Mutations in an antibody Fv directed against a MaoC-like domain-containing protein

The target is a MaoC-like domain-containing protein from Marinimicrobia bacterium: MDVKKSTYSVDDLTKKVGESLGISDWLEVTQDNINQFAAVTFDDYWIHTDPERVAKEGVFDTTIAHGFWTLSLLTYFNNQMGIWPSDTVSGLNYGLNKVRWMSPIPIGSRIRNHVVLKDIRKRGNSRFIATYLCTIEVEGTEKPAMVAEWLGMILTEPV

The starting Fv, with heavy chain (HC) and light chain (LC) each numbered sequentially: VH: EVQLVQSGAEVKKPGESLKISCQAFGYTFDEYDIEWIRQMPGQGLEWIGLIDPGMGIINYNENFKGQATLSADKSSSTAYLQWSSLKASDTAMYFCARGGTEYYPEPERDYWGQGTMVTVSS VL: DVVMTQTPLSLPVTPGEPASISCTSGQSLVRVHGNNYLHWYLQKPGQSPKLLIYKASNRASGVPDRFSGSGSGTDFTLKISRVEAEDVGVYFCSQDAYSPSTFGQGTKLEIK

Computed backbone of the complex, before any changes:
Amino acid sequence: MDVKKSTYSVDDLTKKVGESLGISDWLEVTQDNINQFAAVTFDDYWIHTDPERVAKEGVFDTTIAHGFWTLSLLTYFNNQMGIWPSDTVSGLNYGLNKVRWMSPIPIGSRIRNHVVLKDIRKRGNSRFIATYLCTIEVEGTEKPAMVAEWLGMILTEPV
Amino acid sequence: EVQLVQSGAEVKKPGESLKISCQAFGYTFDEYDIEWIRQMPGQGLEWIGLIDPGMGIINYNENFKGQATLSADKSSSTAYLQWSSLKASDTAMYFCARGGTEYYPEPERDYWGQGTMVTVSS
Amino acid sequence: DVVMTQTPLSLPVTPGEPASISCTSGQSLVRVHGNNYLHWYLQKPGQSPKLLIYKASNRASGVPDRFSGSGSGTDFTLKISRVEAEDVGVYFCSQDAYSPSTFGQGTKLEIK
């Protein structure tokens, strides 16, 4: 499995606390993506899946993405950005500290992730736990759609 | 009171296998690594590896891969070191120690078991 | 593997006198947050090792003030300001900055 990696080592990363690690490419939010997520998660509530009803009865002009679908994209965005240090053998999706959904994401919007390194800790001799502050931007808006503290575990040695 | 209690001394013949235990008391077992270190006659200390009982992550010293097997039983708060096909040169005192934690990462190896003497004689 | 070299290997000391043990590493032990991942242990006769100093200079709980650690990067020193009879044993330095964790050869401190 090929993980896209940065040019910095894990030791270099430890010096970047408080700094931006970059911004992902844009991703378009499509009704097809949302319908598939609704089907697989059994969350077909009409605000996500029924454009006609939303247009007539909803508080939104269009259907909107599920908050949890947006959260599920963090690994996609962060792998695309190559946030893993150059000496990473494996990167693990370790956990979350907190997540807030601040505004809805309409279908047809473009979204991207901004990453700041909030902290990093060492456990044992070859495991590092990094706290990434992830902010999901919606193109053309100032208020973020989501802010999340995502925990990645960086393994520098095979298990 | 934090305490690590190891199984008793063993006398073995070359080619036999070993399984020693390390039972933890006085703290939340699956929040800390358990490390294994052996001491050969004449004072040398060798790190064997560690296990994170919470996530099941195991790191081995490359020199002992294929010989040592680490495991843990969360229900009994017990870690195990298994060693296959013992040699006379594996005669050593085997220690467990409390390792790192994501909550309180320092200090590590602050508590050690009493040691298990393993004698392998031909 | 990071090689840890201790000097001296044998250290006879008169009670009340100072003692000093050197530990050098094959590479810098500075990692996360500028910490030196170098630790000192004392193993008294017939006992398990006990942590004395962690991260080069921090005394572990219950360790007397006469023990101090210093150094950074690759060169480290353990000092005992006034050796007491209870200080007899083998002193080890160890690194856990890199896998595998490694130990110095040990320094046997003896009372003359």

All structures and effects described here come from computation, not from experiment.

With LC Ala97→Asp, predicted binding to the target drops sharply. The CDR-L3 alanine only grazes target Lys122 and Asn125, and the variant cannot be placed reliably on the target. Despite the nearby lysine, the site may lack room for a larger, charged side chain. The starting design remains the incumbent, the best design so far.

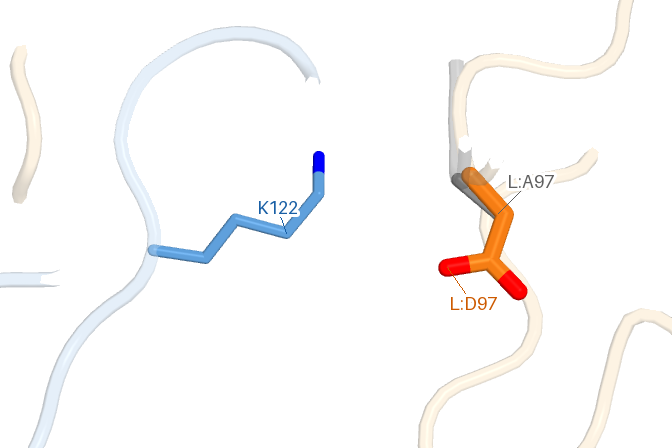
LC Ala97→Asp overlaid on the earlier pose near target Lys122, with the old side chain in gray, the new in orange and the target in blue. In every panel, a dashed line is a polar contact in that particular model; a bond that most other predictions lack is treated as absent in the text.

Variant LC Ser99→Tyr with LC Pro100→Trp shows a large loss in predicted affinity. In CDR-L3, the serine rests against target Asn125 and hydrogen-bonds to target Glu157, while the proline brushes the same asparagine. No dependable complex emerges with the two aromatic residues, which may be too bulky beside this target loop.

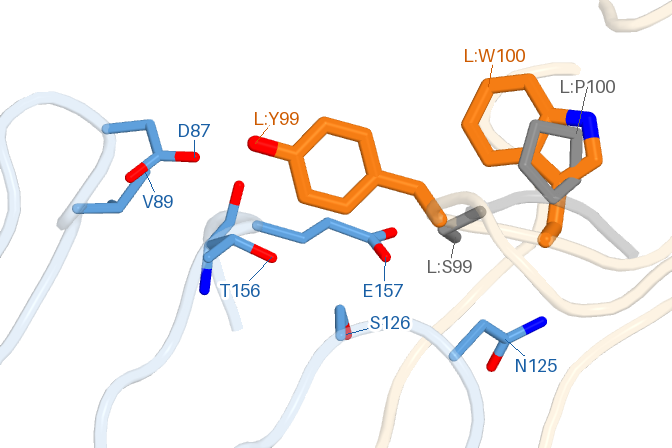
LC Ser99→Tyr and LC Pro100→Trp overlaid on the earlier pose, near target Asn125, Ser126 and Glu157.

Together, HC Asp52→Ser, HC Gly100→Arg and LC Tyr98→Asp are expected to leave the Fv far less able to bind. HC Asp52 in CDR-H2 forms salt bridges with target Arg123 and Arg127, the HC Gly100 backbone in CDR-H3 hydrogen-bonds to target Arg123, and LC Tyr98 lightly touches target Asp11 and Asn125. The variant's binding mode is uncertain. Removing an acid and adding an arginine plausibly works against this basic patch, although no mutation is isolated.

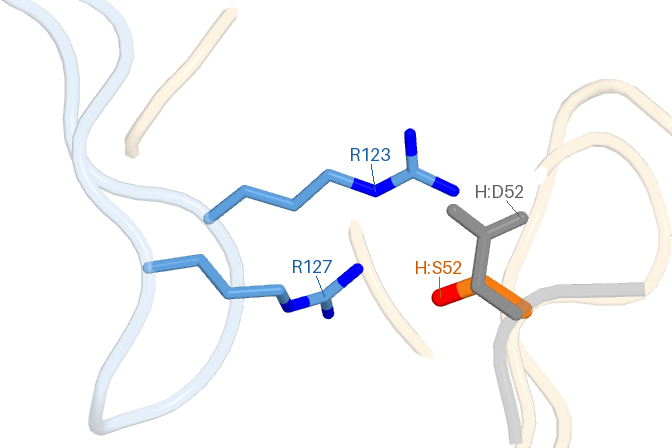
HC Asp52→Ser overlaid on the earlier pose, with target Arg123 and Arg127.

With HC Glu102→Lys and LC His33→Ile, modelled binding falls steeply. The CDR-H3 glutamate packs against and hydrogen-bonds to target Tyr94, and its backbone bonds to target Arg121. The CDR-L1 histidine hydrogen-bonds to the backbone of target Ile120. The new contacts cannot be assigned with confidence, but lysine brings positive charge toward arginines and an isoleucine side chain cannot hydrogen-bond, so either could contribute.

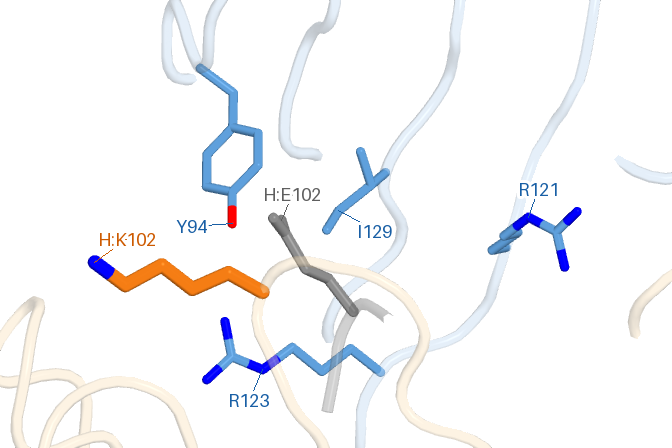
HC Glu102→Lys with target Tyr94, Arg121, Arg123 and Ile129.

Variant HC Ile57→Leu with LC Ser99→Ala shows a loss in computed affinity. The CDR-H2 isoleucine lies against target Arg127, and leucine would present a different shape there. Alanine lacks the hydroxyl with which the serine can bond to target Glu157. Both explanations are tentative because the variant has no well-defined pose.

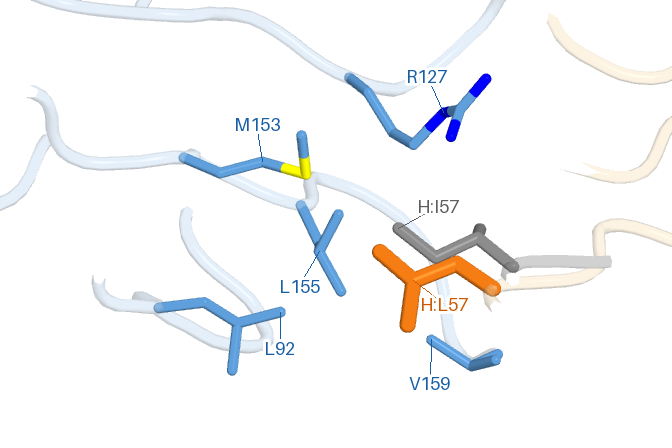
HC Ile57→Leu with target Leu92, Arg127, Met153 and Leu155.

HC Arg109→Leu is predicted to leave the Fv better able to bind. Neither residue at this CDR-H3 position makes a lasting contact with the target. The gains appear on the other chain, where LC Val32 now packs against target Ile120, LC Ser99 packs against target Glu157, and LC Ser101 hydrogen-bonds to target Asn125. The effect seems indirect, perhaps through loop seating or reduced positive charge facing a basic surface. This variant becomes the incumbent.

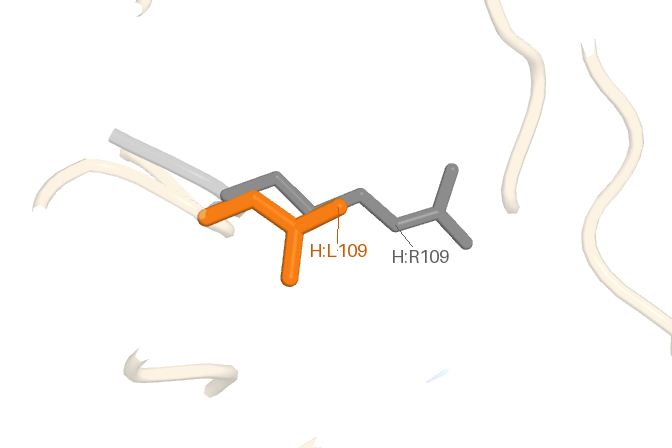
HC Arg109→Leu, with no target residue near enough to draw.

With HC Leu50→Phe, HC Gly100→Tyr and LC Ala97→Glu, predicted binding drops sharply. The original residues make only glancing contact: HC Leu50 with target Gly124 and Arg127, HC Gly100 with target Arg123, and LC Ala97 with target Lys122 and Asn125. Every replacement is larger and no reliable complex results, which suggests that light contact need not mean spare room.

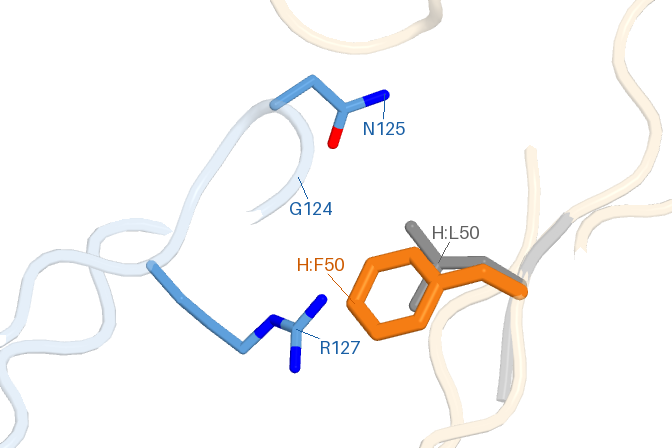
HC Leu50→Phe overlaid on the earlier pose, with target Gly124, Asn125 and Arg127.

Variant HC Gly54→Glu with HC Glu102→Asp shows a gain in predicted affinity. HC Asp102 keeps the glutamate's contacts with target Tyr94 and Arg121, and adds a salt bridge to target Arg123 and packing against target Ile129. In CDR-H2, HC Glu54 just reaches target Tyr94, where glycine made no steady contact. The shorter acid at HC position 102 may fit the basic patch better, but the mutations are not tested separately. Both are carried forward.

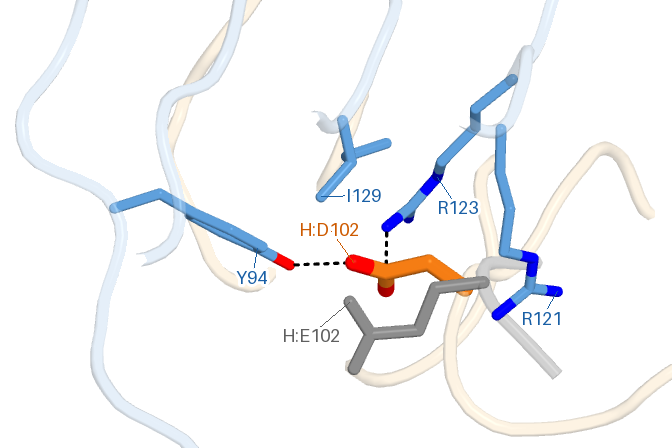
HC Glu102→Asp with target Tyr94, Arg121, Arg123 and Ile129.

With HC Thr101→Asp, modelled binding holds about steady. The CDR-H3 threonine only grazes target Arg123, whereas the aspartate forms salt bridges with target Arg121 and Arg123, and HC Glu54 also engages target Tyr94 and Arg123. However, HC Asp33 in CDR-H1 and HC Gly100 lose their bonds to target Arg123, and HC Asp102 loses its hydrogen bond to target Tyr94. The new interactions appear to replace existing ones, and the incumbent is retained.

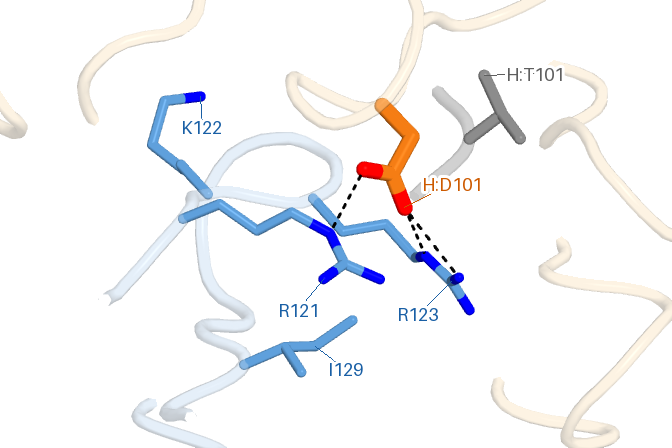
HC Thr101→Asp with target Arg121, Lys122, Arg123 and Ile129.

The variant combining HC Gly100→Asn, HC Asp102→Glu and HC Glu108→Gly shows a large loss in computed affinity. HC position 100 loses its backbone bond to target Arg123, and HC position 108 its bond to the backbone of target Gly124. HC Glu102 gives up target Tyr94, Arg121, Arg123 and Ile129 and merely brushes target Lys122, with which LC Asp96 loses a salt bridge. New contacts from HC Glu54 to target Tyr94 and Arg123 do not compensate. Since HC Glu102 is well engaged in the starting design, the flanking mutations probably help dislodge CDR-H3.

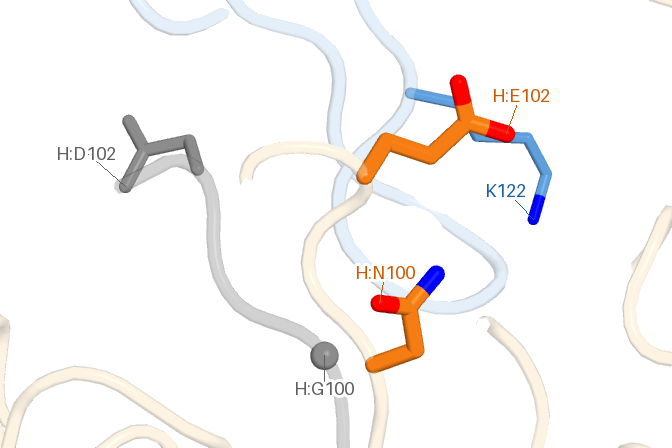
HC Asp102→Glu and HC Gly100→Asn near target Lys122, with the old binder overlaid on the new pose.

HC Met55→Trp, LC Arg31→Asp and LC Tyr37→Glu together are expected to leave the Fv much less able to bind. The CDR-H2 methionine lies against target Tyr94. In CDR-L1, the arginine forms a salt bridge with target Asp11 and the tyrosine rests on target Lys122. The variant yields no trustworthy pose. Added acid evidently does not guarantee a gain: LC Asp31 would face another aspartate, and the altered packing at the other two sites may also matter.

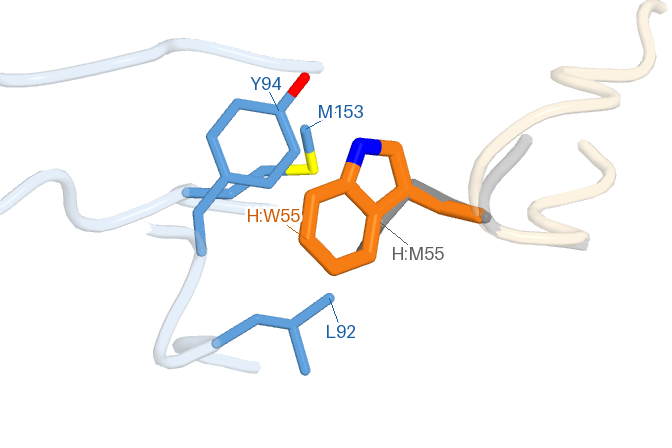
HC Met55→Trp overlaid on the earlier pose, with target Leu92, Tyr94 and Met153.

With HC Pro105→Gly, predicted binding is essentially unchanged. Neither residue contacts the target consistently. The neighbouring HC Tyr104 gains a hydrogen bond to target Asp119 and packing against target Arg121, while HC Asp102 loses its packing against target Ile129. CDR-H3 seems to adjust without net benefit, and the mutation is not adopted.

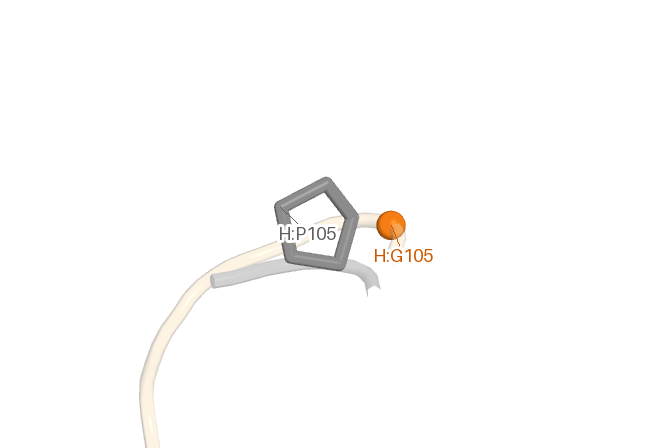
HC Pro105→Gly, with no target residue near enough to draw.

The variant combining HC Tyr104→Ser, HC Pro105→Gly and LC Val32→Glu shows a gain in predicted affinity. The CDR-L1 valine packs against target Thr14, Ile120, Lys122 and Phe128. The glutamate keeps the first three, exchanges target Phe128 for Arg121, and hydrogen-bonds to the backbone of target Lys122. LC Arg31 also gains packing against that lysine, and LC Ser99 forms a main-chain hydrogen bond with target Asn125. In CDR-H3, HC Ser104 gives up the tyrosine's slight contact with target Arg121, HC Gly105 makes no steady contact, and HC Asp102 no longer packs against target Ile129.

Because HC Pro105→Gly alone is about neutral, the gain probably requires at least one of the other mutations. The contacts point to LC Glu32, whose methylenes can pack while its carboxylate accepts a hydrogen bond, but its effect is not isolated. All three mutations enter the incumbent.

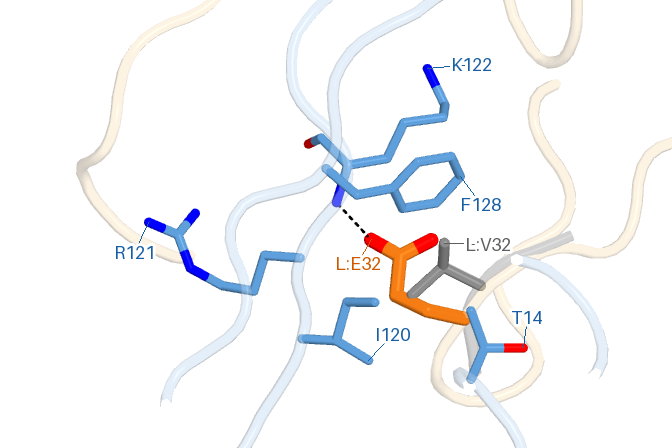
LC Val32→Glu with target Thr14, Ile120, Arg121, Lys122 and Phe128.

On this background, HC Thr101→Asp is predicted to leave the Fv less able to bind. The threonine lightly touches target Arg121 and Arg123, while the aspartate grazes only the latter and forms no salt bridge. HC Asp102 loses its backbone bond to target Arg121, and LC Arg31 its packing against target Lys122. The earlier neutral result suggests that this mutation's effect depends on the surrounding loops.

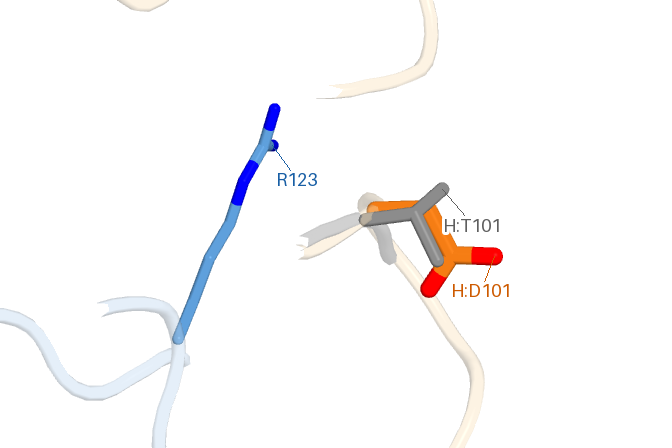
HC Thr101→Asp with target Arg123.

With HC Thr101→Asp and HC Pro107→Gly, modelled binding drops. Here the aspartate does pack against target Arg123 and form a salt bridge with it, and HC Glu54 engages target Tyr94 and Arg123. HC position 107 has no steady contact before or after. Meanwhile, HC Asp33 loses its salt bridge to target Arg123, and HC Asp102 its hydrogen bond and packing with target Tyr94. The acids may be competing for the same partners.

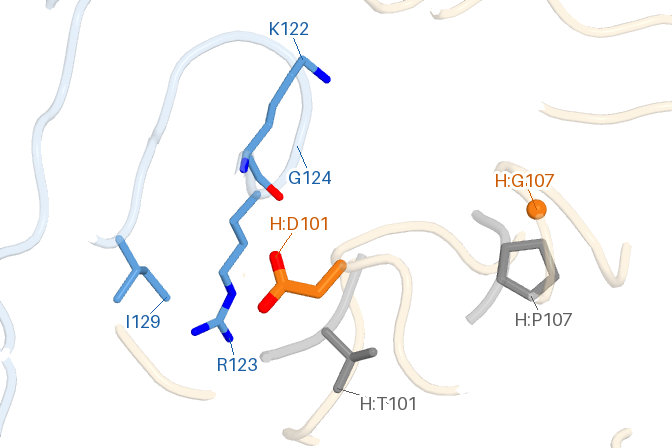
HC Thr101→Asp and HC Pro107→Gly with target Lys122, Arg123, Gly124 and Ile129.

Variant HC Thr101→Ile with LC Tyr37→Leu shows a large loss in predicted affinity. Isoleucine puts a larger, nonpolar group beside target Arg121 and Arg123, and leucine removes the aromatic side chain that rests on target Lys122. Either could be costly, but the complex is too uncertain to distinguish them.

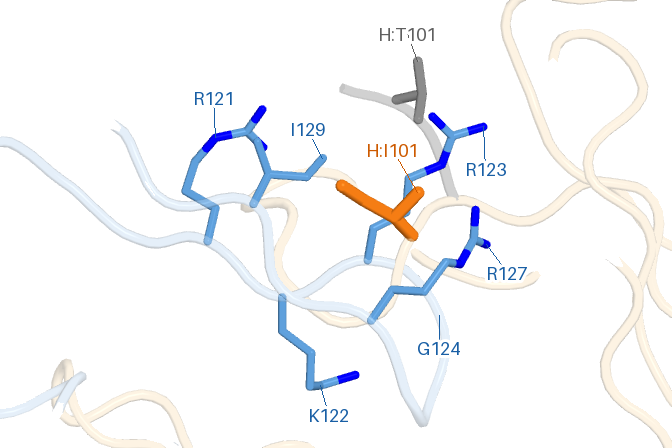
HC Thr101→Ile overlaid on the earlier pose, with target Arg121, Lys122, Arg123 and Arg127.

HC Pro53→Ile with HC Thr101→Asp is expected to leave the Fv less able to bind. HC position 53 in CDR-H2 makes no lasting contact in either form, and the aspartate only grazes target Arg123. HC Asp52 gains packing against target Arg127 and HC Glu54 engages target Tyr94. Against this, HC Asp33 loses its salt bridge to target Arg123, and HC Asp102 loses its packing with target Tyr94 and backbone bond to target Arg121. Every variant containing HC Asp101 costs HC Asp102 a hydrogen bond, which may explain why none displaces the incumbent.

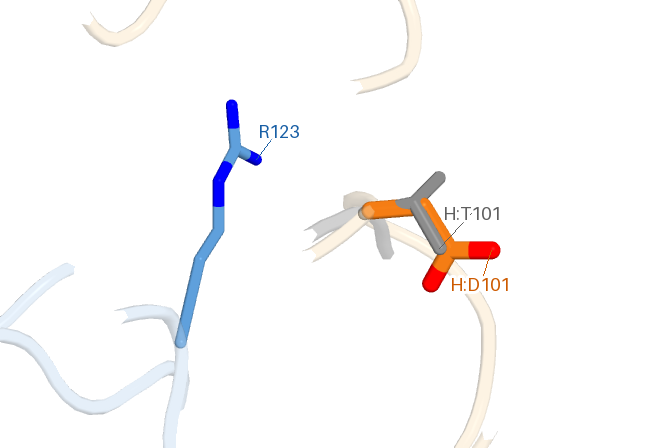
HC Thr101→Asp beside target Arg123.

The best design overall carries HC Gly54→Glu, HC Glu102→Asp, HC Tyr104→Ser, HC Pro105→Gly, HC Arg109→Leu and LC Val32→Glu. It is predicted to bind far better than the starting Fv, and its interface is modelled with confidence.

Its sequence is: VH: EVQLVQSGAEVKKPGESLKISCQAFGYTFDEYDIEWIRQMPGQGLEWIGLIDPEMGIINYNENFKGQATLSADKSSSTAYLQWSSLKASDTAMYFCARGGTDYSGEPELDYWGQGTMVTVSS VL: DVVMTQTPLSLPVTPGEPASISCTSGQSLVREHGNNYLHWYLQKPGQSPKLLIYKASNRASGVPDRFSGSGSGTDFTLKISRVEAEDVGVYFCSQDAYSPSTFGQGTKLEIK

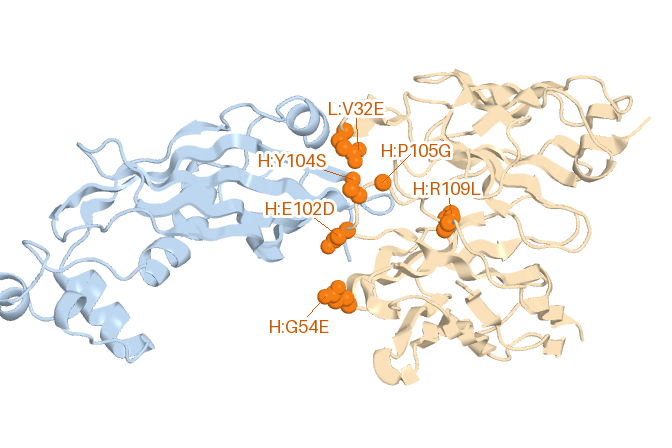
The final complex, with the target in pale blue, the binder in pale orange and side chains that differ from the start as orange spheres.

The predictions favor a binder that holds the target's basic strand and turn, from Arg121 to Arg127, with precisely placed acids. HC Asp33 and HC Asp52 pair with target Arg123 and Arg127, HC Asp102 links target Tyr94, Arg121 and Arg123, and HC Glu108 bonds to the backbone of target Gly124. Nonpolar or aromatic side chains supply the surrounding packing: HC Met55 on target Tyr94, HC Ile57 on target Arg127, HC Trp47 on target Asn125 and LC Tyr37 on target Lys122. The light chain adds hydrogen-bonding residues, with LC Glu32 and LC His33 along the target strand's backbone and LC Ser99 and LC Ser101 at target Asn125, and it keeps the basic LC Arg31 opposite target Asp11. Away from direct contact, leucine is preferred to arginine at HC position 109.

The predictions disfavor aspartate at LC position 97 and, in the improved background, at HC position 101. Combined mutations suggest, less certainly, keeping HC Gly100, avoiding bulky residues at LC positions 99 and 100, and keeping positive charge away from the target's arginines. An extra salt bridge brings no predicted benefit here when established contacts are lost along with it.